# Side-chain requirements of a minibinder against a bacterial thioredoxin

The site on this thiol-disulfide isomerase/thioredoxin from Pseudomonadota consists largely of loops, where nonpolar side chains lie among charged groups and exposed backbone. A helical binder must cover this uneven surface without depriving polar atoms of hydrogen-bonding partners.

Target sequence: MAAAWRGGPLPALHLATLDGGRVHLPHDFSGRPLLVNVWASWCPPCIEEMPELDRFAREQGTEGVQVLGLALDEPDAVRAFLERVPVRYPLAIDAPGPADAGVRLGNPRGMLPYSVLVSADGRLLKQKIGPFEPGEIDRWAGP

Starting 64-residue minibinder: DSKKKFEKALKEFKEAAKKYKNGEISDKEWKKVYDKFYRFLLEENIEDPYTFSDFLAAIAKLFQ

Backbone model:
């Protein structure tokens, strides 16, 4: 199963959500750019950047970049974490492992946090391994 | 060699992760271990795909 590469199409990913539903990448986010943030509740730098991601997502409104958090974690762990640190952007879940959705999104090292910027038509534009510094998301995800 | 260094670093990471999951070390102490291992991965410039497959398999065992 091929992983995404910069400039290429995102693989079709069918991911569970916390409420028993599903999301389909990139299809469900077509028409606007998408930032996918790959994280885990046990990943300290992932957690530390989440308020900045939430701020960014809120400021994008209905016209800007969409944000999706992709947790490589157990659903119950994510639910427990969100009771302490709620975010308003949508979340998907996958089980961690050598073939997880993070790897398929172009992170074979599995280092978290990992973020990708996806174009409105579903192509991988940018990749980042590591947390965003304050204000960095706006520059990185911007035009 | 770099595989032996990686295996040692991963062993230390796994031991601390187990303690963290069991509530035996604090969030602050776990962050120190995580940051050390993260920095190790970056500084050693490890690019061997078999090494990362082992890491991902270990993570799958620890946090599932």
């Amino acid at each position: 199963m091929a992983a995404a590469w910069r400039g290429g199409p995102l693989p079709a990913l069918h991911l569970a959500t916390l409420d028993g539903g599903r999301v389909h990448l990139p299809h469900d986010f077509s028409g606007r750019p998408l930032l996918v943030n790959v994280w885990a509740s046990w990943c300290p730098p992932c957690i530390e950047e989440m308020p900045e991601l939430d701020r960014f997502a809120r400021e994008q409104g209905t016209e800007g970049v969409q944000v999706l958090g992709l947790a490589l974690d157990e659903p119950d762990a994510v639910r427990a974490f969100l009771e302490r640190v709620p975010v308003r952007y949508p979340l998907a879940i996958d089980a961690p492992g050598p073939a997880d959705a993070g790897v398929r999104l172009g992170n074979p090292r599995g280092m978290l946090p990992y973020s990708v910027l996806v174009s409105a038509d579903g192509r991988l534009l940018k990749q980042k391994i590591g947390p965003f510094e304050p204000g960095e998301i706006d520059r990185w995800a911007g035009p | 060699d770099s595989k032996k260094k990686f295996e040692k670093a991963l062993k230390e990471f796994k031991e601390a992760a187990k303690k963290y999951k069991n509530g035996e070390i604090s969030d602050k102490e776990w962050k120190k271990v995580y940051d050390k291992f993260y920095r190790f991965l970056l500084e050693e410039n490890i690019e061997d795909p078999y090494t990362f497959s082992d890491f991902l398999a270990a993570i799958a065992k620890l946090f599932q």

All structures and changes in binding are computational predictions, not laboratory measurements. Each candidate is built on and compared with the reference, the best design so far. Residues belong to the binder unless marked as the target's.

## 1. Ser53Gly/Asp54His/Ala60Thr

Predicted engagement of the target intensifies with Ser53Gly/Asp54His/Ala60Thr, and this candidate becomes the reference. In helix 3, Gly53 skims target Pro96, Gly97 and Pro98. His54 rests against target Pro98, whereas aspartate has no lasting partner, and Thr60 adds target Asp73 to alanine's contact with target Pro96. The binder also shifts, bringing Glu47 against target Pro108. No single substitution can be credited from this comparison.

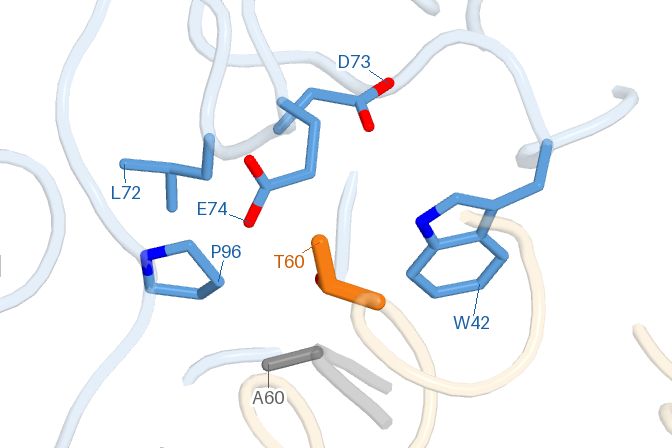
Ala60Thr near target Asp73 and Pro96, with the earlier binder superposed on the new pose (old side chain gray, new orange, target residues blue). Each close-up shows one of several predicted models, with close polar atoms joined by dashes; a bond that most other predictions lack is treated as absent in the text.

## 2. Gln64Phe

Given Gln64Phe, the binder is expected to bind the target worse. The terminal glutamine lies against target Glu74, and phenylalanine keeps that contact while adding target Ala77. A nonpolar ring may suit this acidic neighborhood less well than an amide.

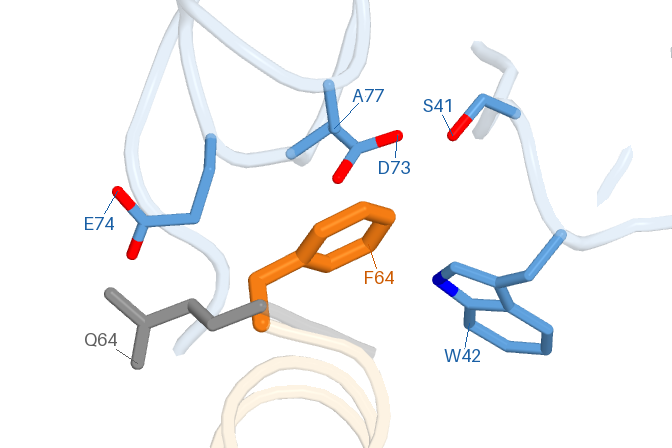
Gln64Phe near target Asp73, Glu74 and Ala77.

## 3. Tyr34Asn/Phe37Trp/Phe63Trp

The Tyr34Asn/Phe37Trp/Phe63Trp candidate, set against the reference, is a far weaker predicted binder. In the reference, Tyr34 of helix 2 contacts target Trp42, Cys43, Pro44, Pro45 and Met111, and hydrogen-bonds to the backbone of target Leu112. Phe37 meets target Met111, and Phe63 meets target Trp42. The candidate cannot be placed reliably, and either the lost tyrosine or the enlarged rings could be responsible.

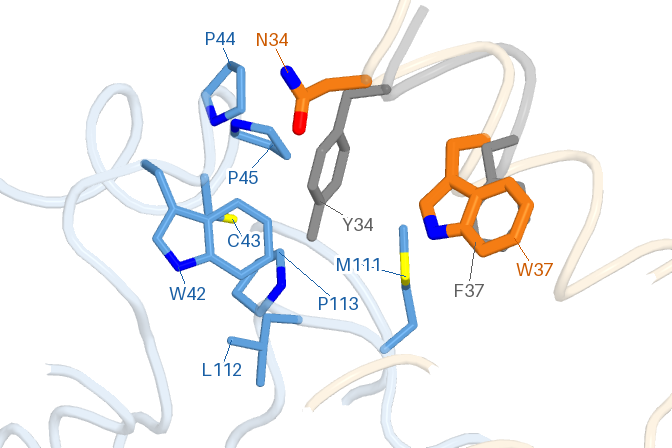
Tyr34Asn/Phe37Trp superposed on the reference pose, with target Trp42, Met111 and Leu112.

## 4. Phe13Tyr

Phe13Tyr yields a much looser modelled binder than the reference. Phe13, in helix 1, touches target Trp42, while the tyrosine candidate has no dependable bound arrangement. The added hydroxyl may be crowded or left unpaired in nonpolar surroundings.

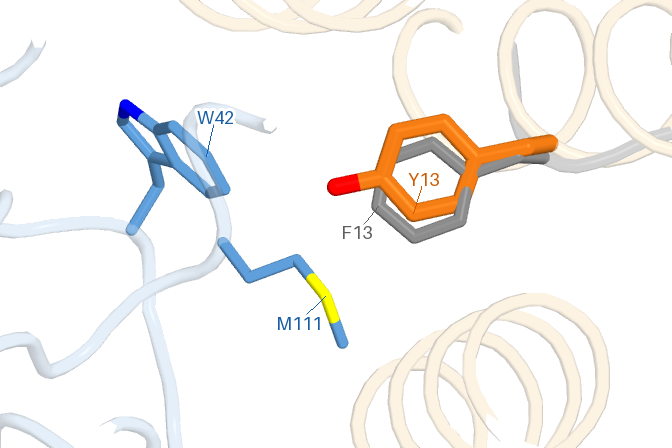
Phe13Tyr with target Trp42 and Met111.

## 5. Gly53Ser

With Gly53Ser, the binder is predicted to hold the target far less tightly. Serine presses on target Gly97 and Pro98, which glycine only brushes. Leu41 gains a backbone hydrogen bond to target Arg109, but Asn45 loses its hydrogen bond to that residue, Leu42 loses its packing there, and Glu47 leaves target Pro108. This isolated reversion suggests that even a small side chain disturbs the seating of helix 3.

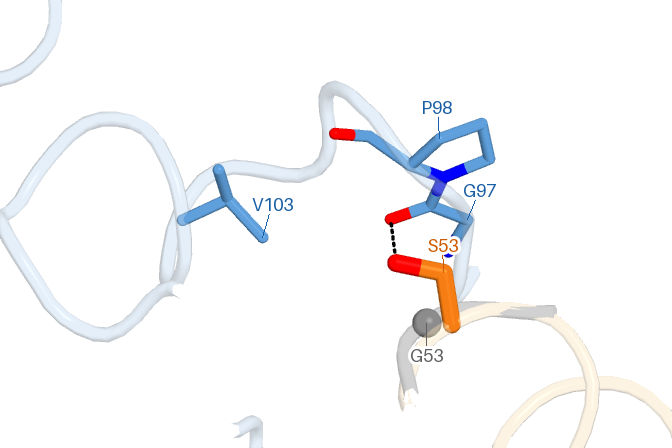
Gly53Ser beside target Gly97, Pro98 and Val103.

## 6. Tyr34Met

Computed engagement wanes sharply with Tyr34Met, and the binder's placement becomes uncertain. Methionine is hydrophobic, but offers neither a flat ring for target Trp42 through Pro45 nor a hydroxyl for target Leu112. Nonpolar bulk alone seems insufficient.

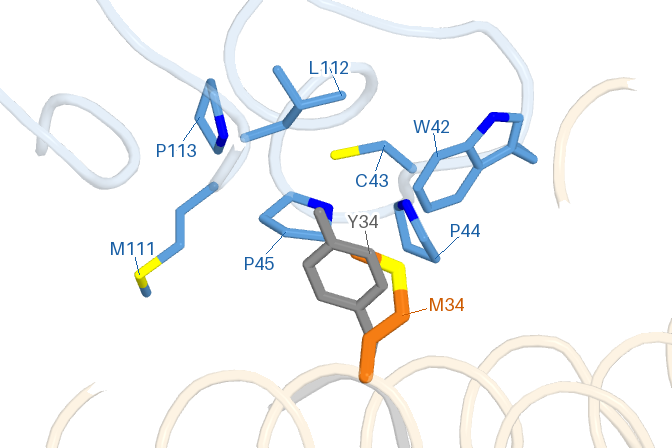
Tyr34Met with target Trp42, Pro44, Pro45 and Leu112.

## 7. Lys18Arg

Given Lys18Arg, the binder is expected to bind about as well, and the reference stands. Neither side chain at this helix 1 position makes a persistent target contact, and the charge is conserved.

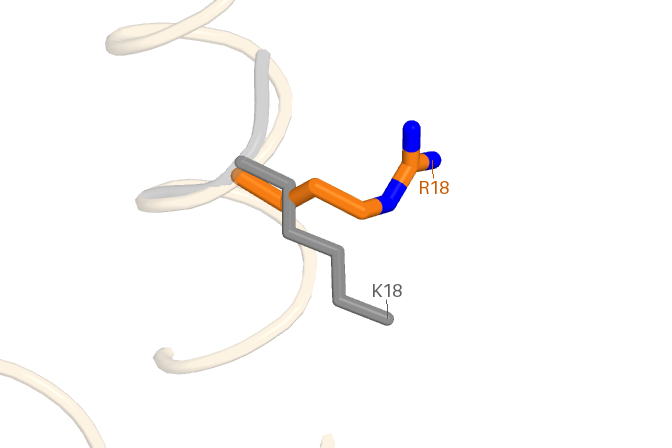
Lys18Arg, with no target residue near enough to draw.

## 8. Phe52Leu

Set against the reference, Phe52Leu is a stronger predicted binder and is carried forward. Phenylalanine contacts target Gly110 and Met111, whereas leucine contacts target Arg109 and Gly110. Further along helix 3, Leu56 now reaches target Leu112 and Ala57 reaches target Pro96. The smaller side chain plausibly lets the helix settle more snugly.

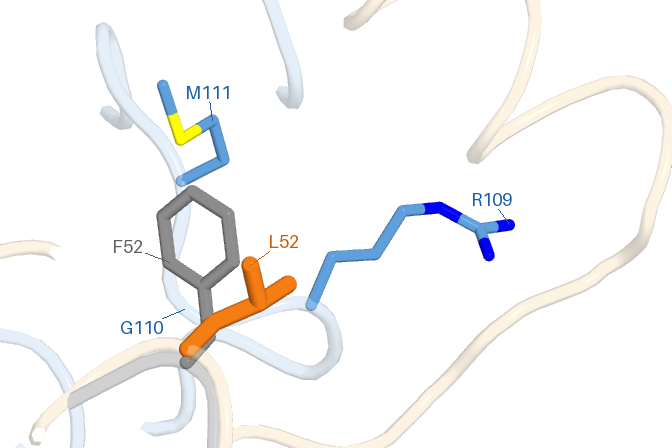
Phe52Leu beside target Arg109, Gly110 and Met111.

## 9. Tyr34Phe/Leu41Val/His54Met

Tyr34Phe/Leu41Val/His54Met produces a looser modelled binder than the reference. Phe34 retains the ring contacts but loses the hydrogen bond to target Leu112. Val41 keeps target Met111 and adds target Arg109, while Met54, like histidine, lies on target Pro98. Tyr38 gains a hydrogen bond to the backbone of target Ile129, and Glu47 leaves target Pro108. The missing hydroxyl is a possible cause, though not isolated here.

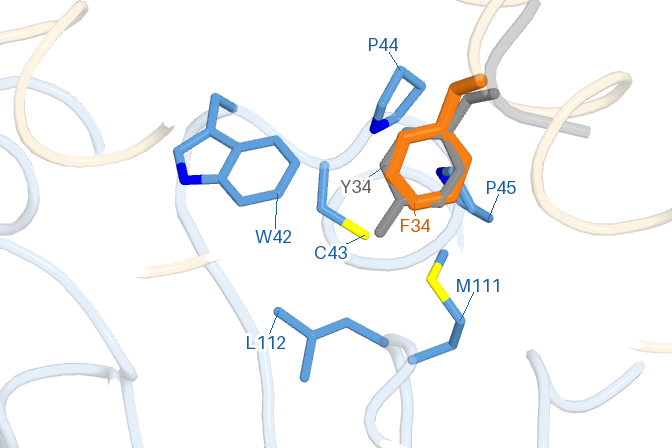
Tyr34Phe with target Trp42, Met111 and Leu112.

## 10. Leu52Gly/His54Met/Leu56Asn

With Leu52Gly/His54Met/Leu56Asn, predicted binding is far less tight. Gly52 only grazes the loop where leucine contacts target Arg109 and Gly110, and Met54 stays on target Pro98. Asn56 exchanges leucine's contacts with target Trp42, Met111 and Leu112 for a hydrogen bond to the backbone of target Gly110. Tyr34 and Phe37 also lose target Met111. The polar gains probably cannot repay the lost nonpolar packing.

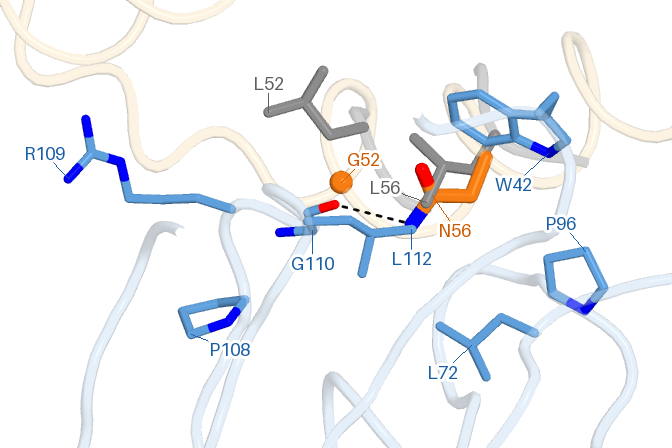
Leu52Gly/Leu56Asn with target Trp42, Arg109, Gly110 and Leu112.

## 11. Lys31Arg/Pro49Phe/Gly53Phe

Modelled engagement falls steeply with Lys31Arg/Pro49Phe/Gly53Phe. Arg31 preserves the salt bridge to target Glu48, and Phe49 meets target Arg109 instead of proline's partner, target Val103. Phe53 spreads across target Gly97, Pro98, Val103 and Pro108 through Gly110, yet Tyr34 and Phe37 lose target Met111. The new rings may wedge the binder out of position, consistent with the effect of serine at position 53.

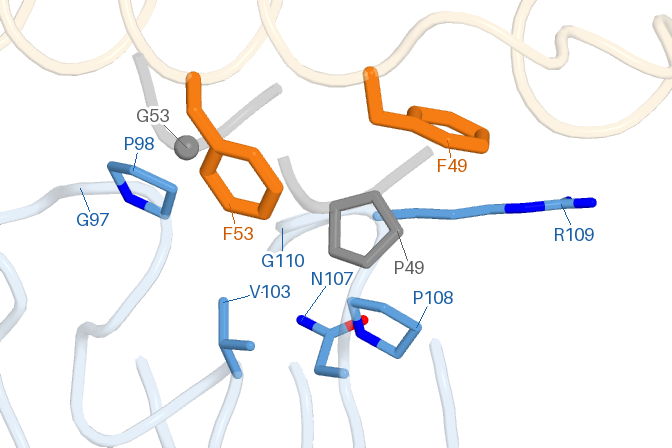
Pro49Phe/Gly53Phe with target Pro98, Val103, Pro108 and Arg109.

## 12. Asn45Gly/Leu52Phe/Phe63Leu

Given Asn45Gly/Leu52Phe/Phe63Leu, the binder is expected to bind worse. Loop position 45 remains in marginal contact with target Arg109, and position 63 stays on target Trp42. Phe52 adds target Met111, while Leu56 loses target Leu112. This undoes a gain of candidate 8 and implicates Phe52, although the other substitutions may contribute.

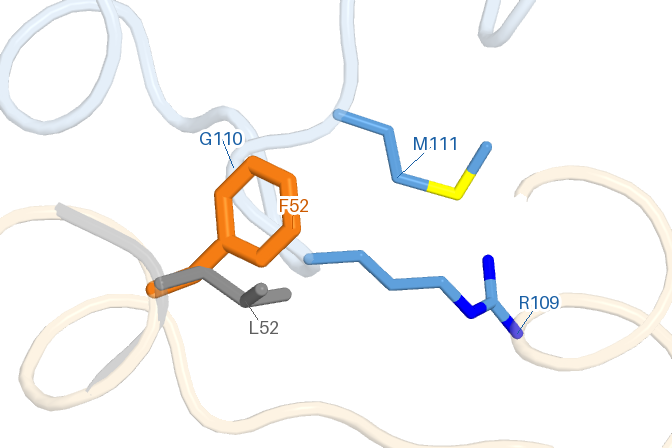
Leu52Phe beside target Arg109, Gly110 and Met111.

## 13. Leu42Glu

The Leu42Glu candidate is a stronger predicted binder than the reference and replaces it. Leucine in helix 2 rests on target Arg109, which glutamate scarcely reaches, and the salt bridge from Glu47 to that arginine disappears. Added negative charge near the arginine might help, but the contacts do not explain the gain.

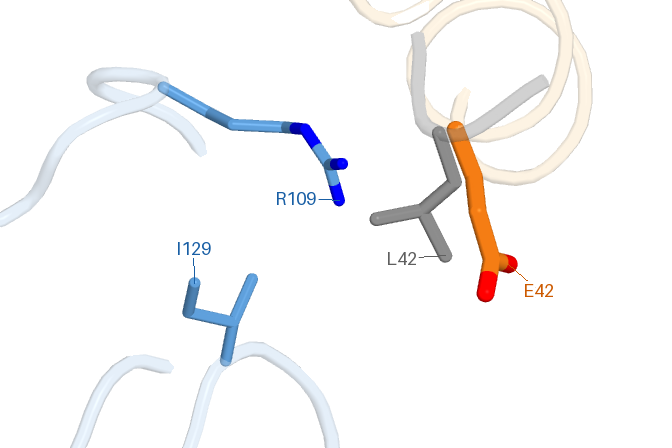
Leu42Glu with target Arg109 and Ile129.

## 14. Tyr34Phe

Evaluated alone, Tyr34Phe gives a far looser modelled binder than the reference. The ring still covers target Trp42 through Pro45, but loses both target Met111 and the hydrogen bond to target Leu112. Phe13 parts from target Trp42 and Met111, and Phe37 from target Met111. Because only the hydroxyl is removed, its bond probably aligns the surrounding aromatic cluster.

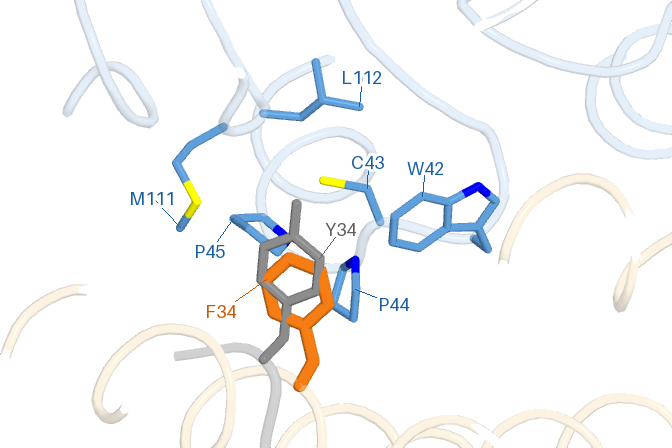
Tyr34Phe with target Trp42 through Pro45, Met111 and Leu112.

## 15. Glu47Asp

With Glu47Asp, the binder is predicted to bind far less tightly. The loop glutamate lies against target Pro108, whereas aspartate only brushes target Pro108 and Arg109. Phe13 also loses target Trp42, and Leu56 loses target Met111. Since the charge is unchanged, side-chain length seems to matter.

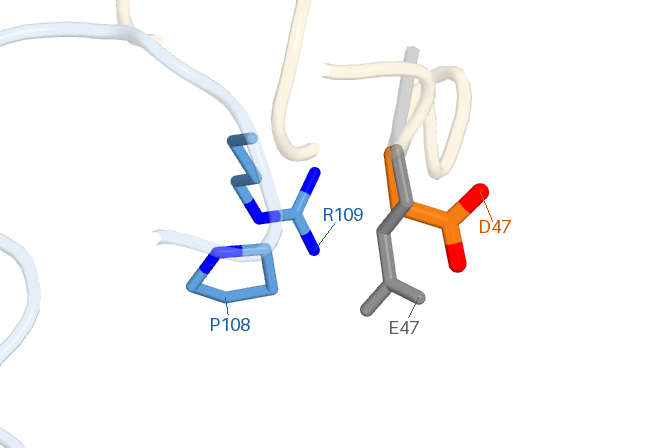
Glu47Asp beside target Pro108 and Arg109.

## 16. Phe63Ile

Computed engagement persists essentially unchanged with Phe63Ile, and the reference is retained. Both side chains contact target Trp42 from the end of helix 3, suggesting that aromaticity is dispensable here. New packing of Trp30 against target Trp42 and a hydrogen bond from Gln64 to target Asp73 bring no evident benefit.

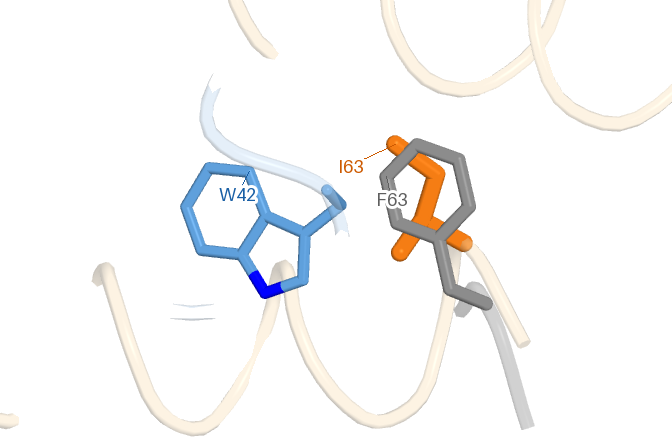
Phe63Ile beside target Trp42.

## What the target wants from a binder

The best design is candidate 13, which carries Leu42Glu/Phe52Leu/Ser53Gly/Asp54His/Ala60Thr. It is predicted to bind far better than the starting design, with a confidently modelled interface.

Final sequence: DSKKKFEKALKEFKEAAKKYKNGEISDKEWKKVYDKFYRFLEEENIEDPYTLGHFLAAITKLFQ

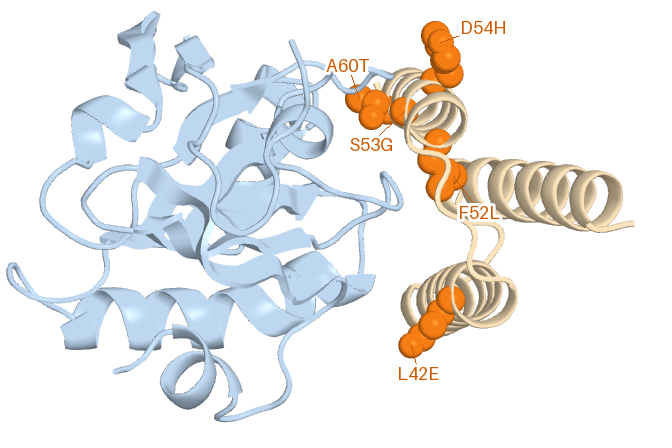
The final complex, with the target pale blue, the binder pale orange and side chains that differ from the start as orange spheres.

The predictions favor a nonpolar cluster around target Trp42 and Met111, supplied by Phe13, Tyr34, Phe37, Leu56 and their neighbors. Position 34 calls for tyrosine, whose hydroxyl reaches the backbone of target Leu112, while position 63 accepts phenylalanine or isoleucine. Trp30 and Tyr38 add hydrogen bonds to the target backbone, and Lys31 pairs with target Glu48, although none of the three is tested alone.

Along helix 3, the predictions favor glycine at 53 and leucine at 52, with His54 and Thr60 retained but not individually assessed. Near target Pro108 and Arg109, they favor glutamate at 42 and 47. They disfavor a hydroxyl at 13, a side chain at 53, a shorter acid at 47, phenylalanine at 64 and, less certainly, a polar residue at 56. Added contacts appear to help little when they displace the central cluster.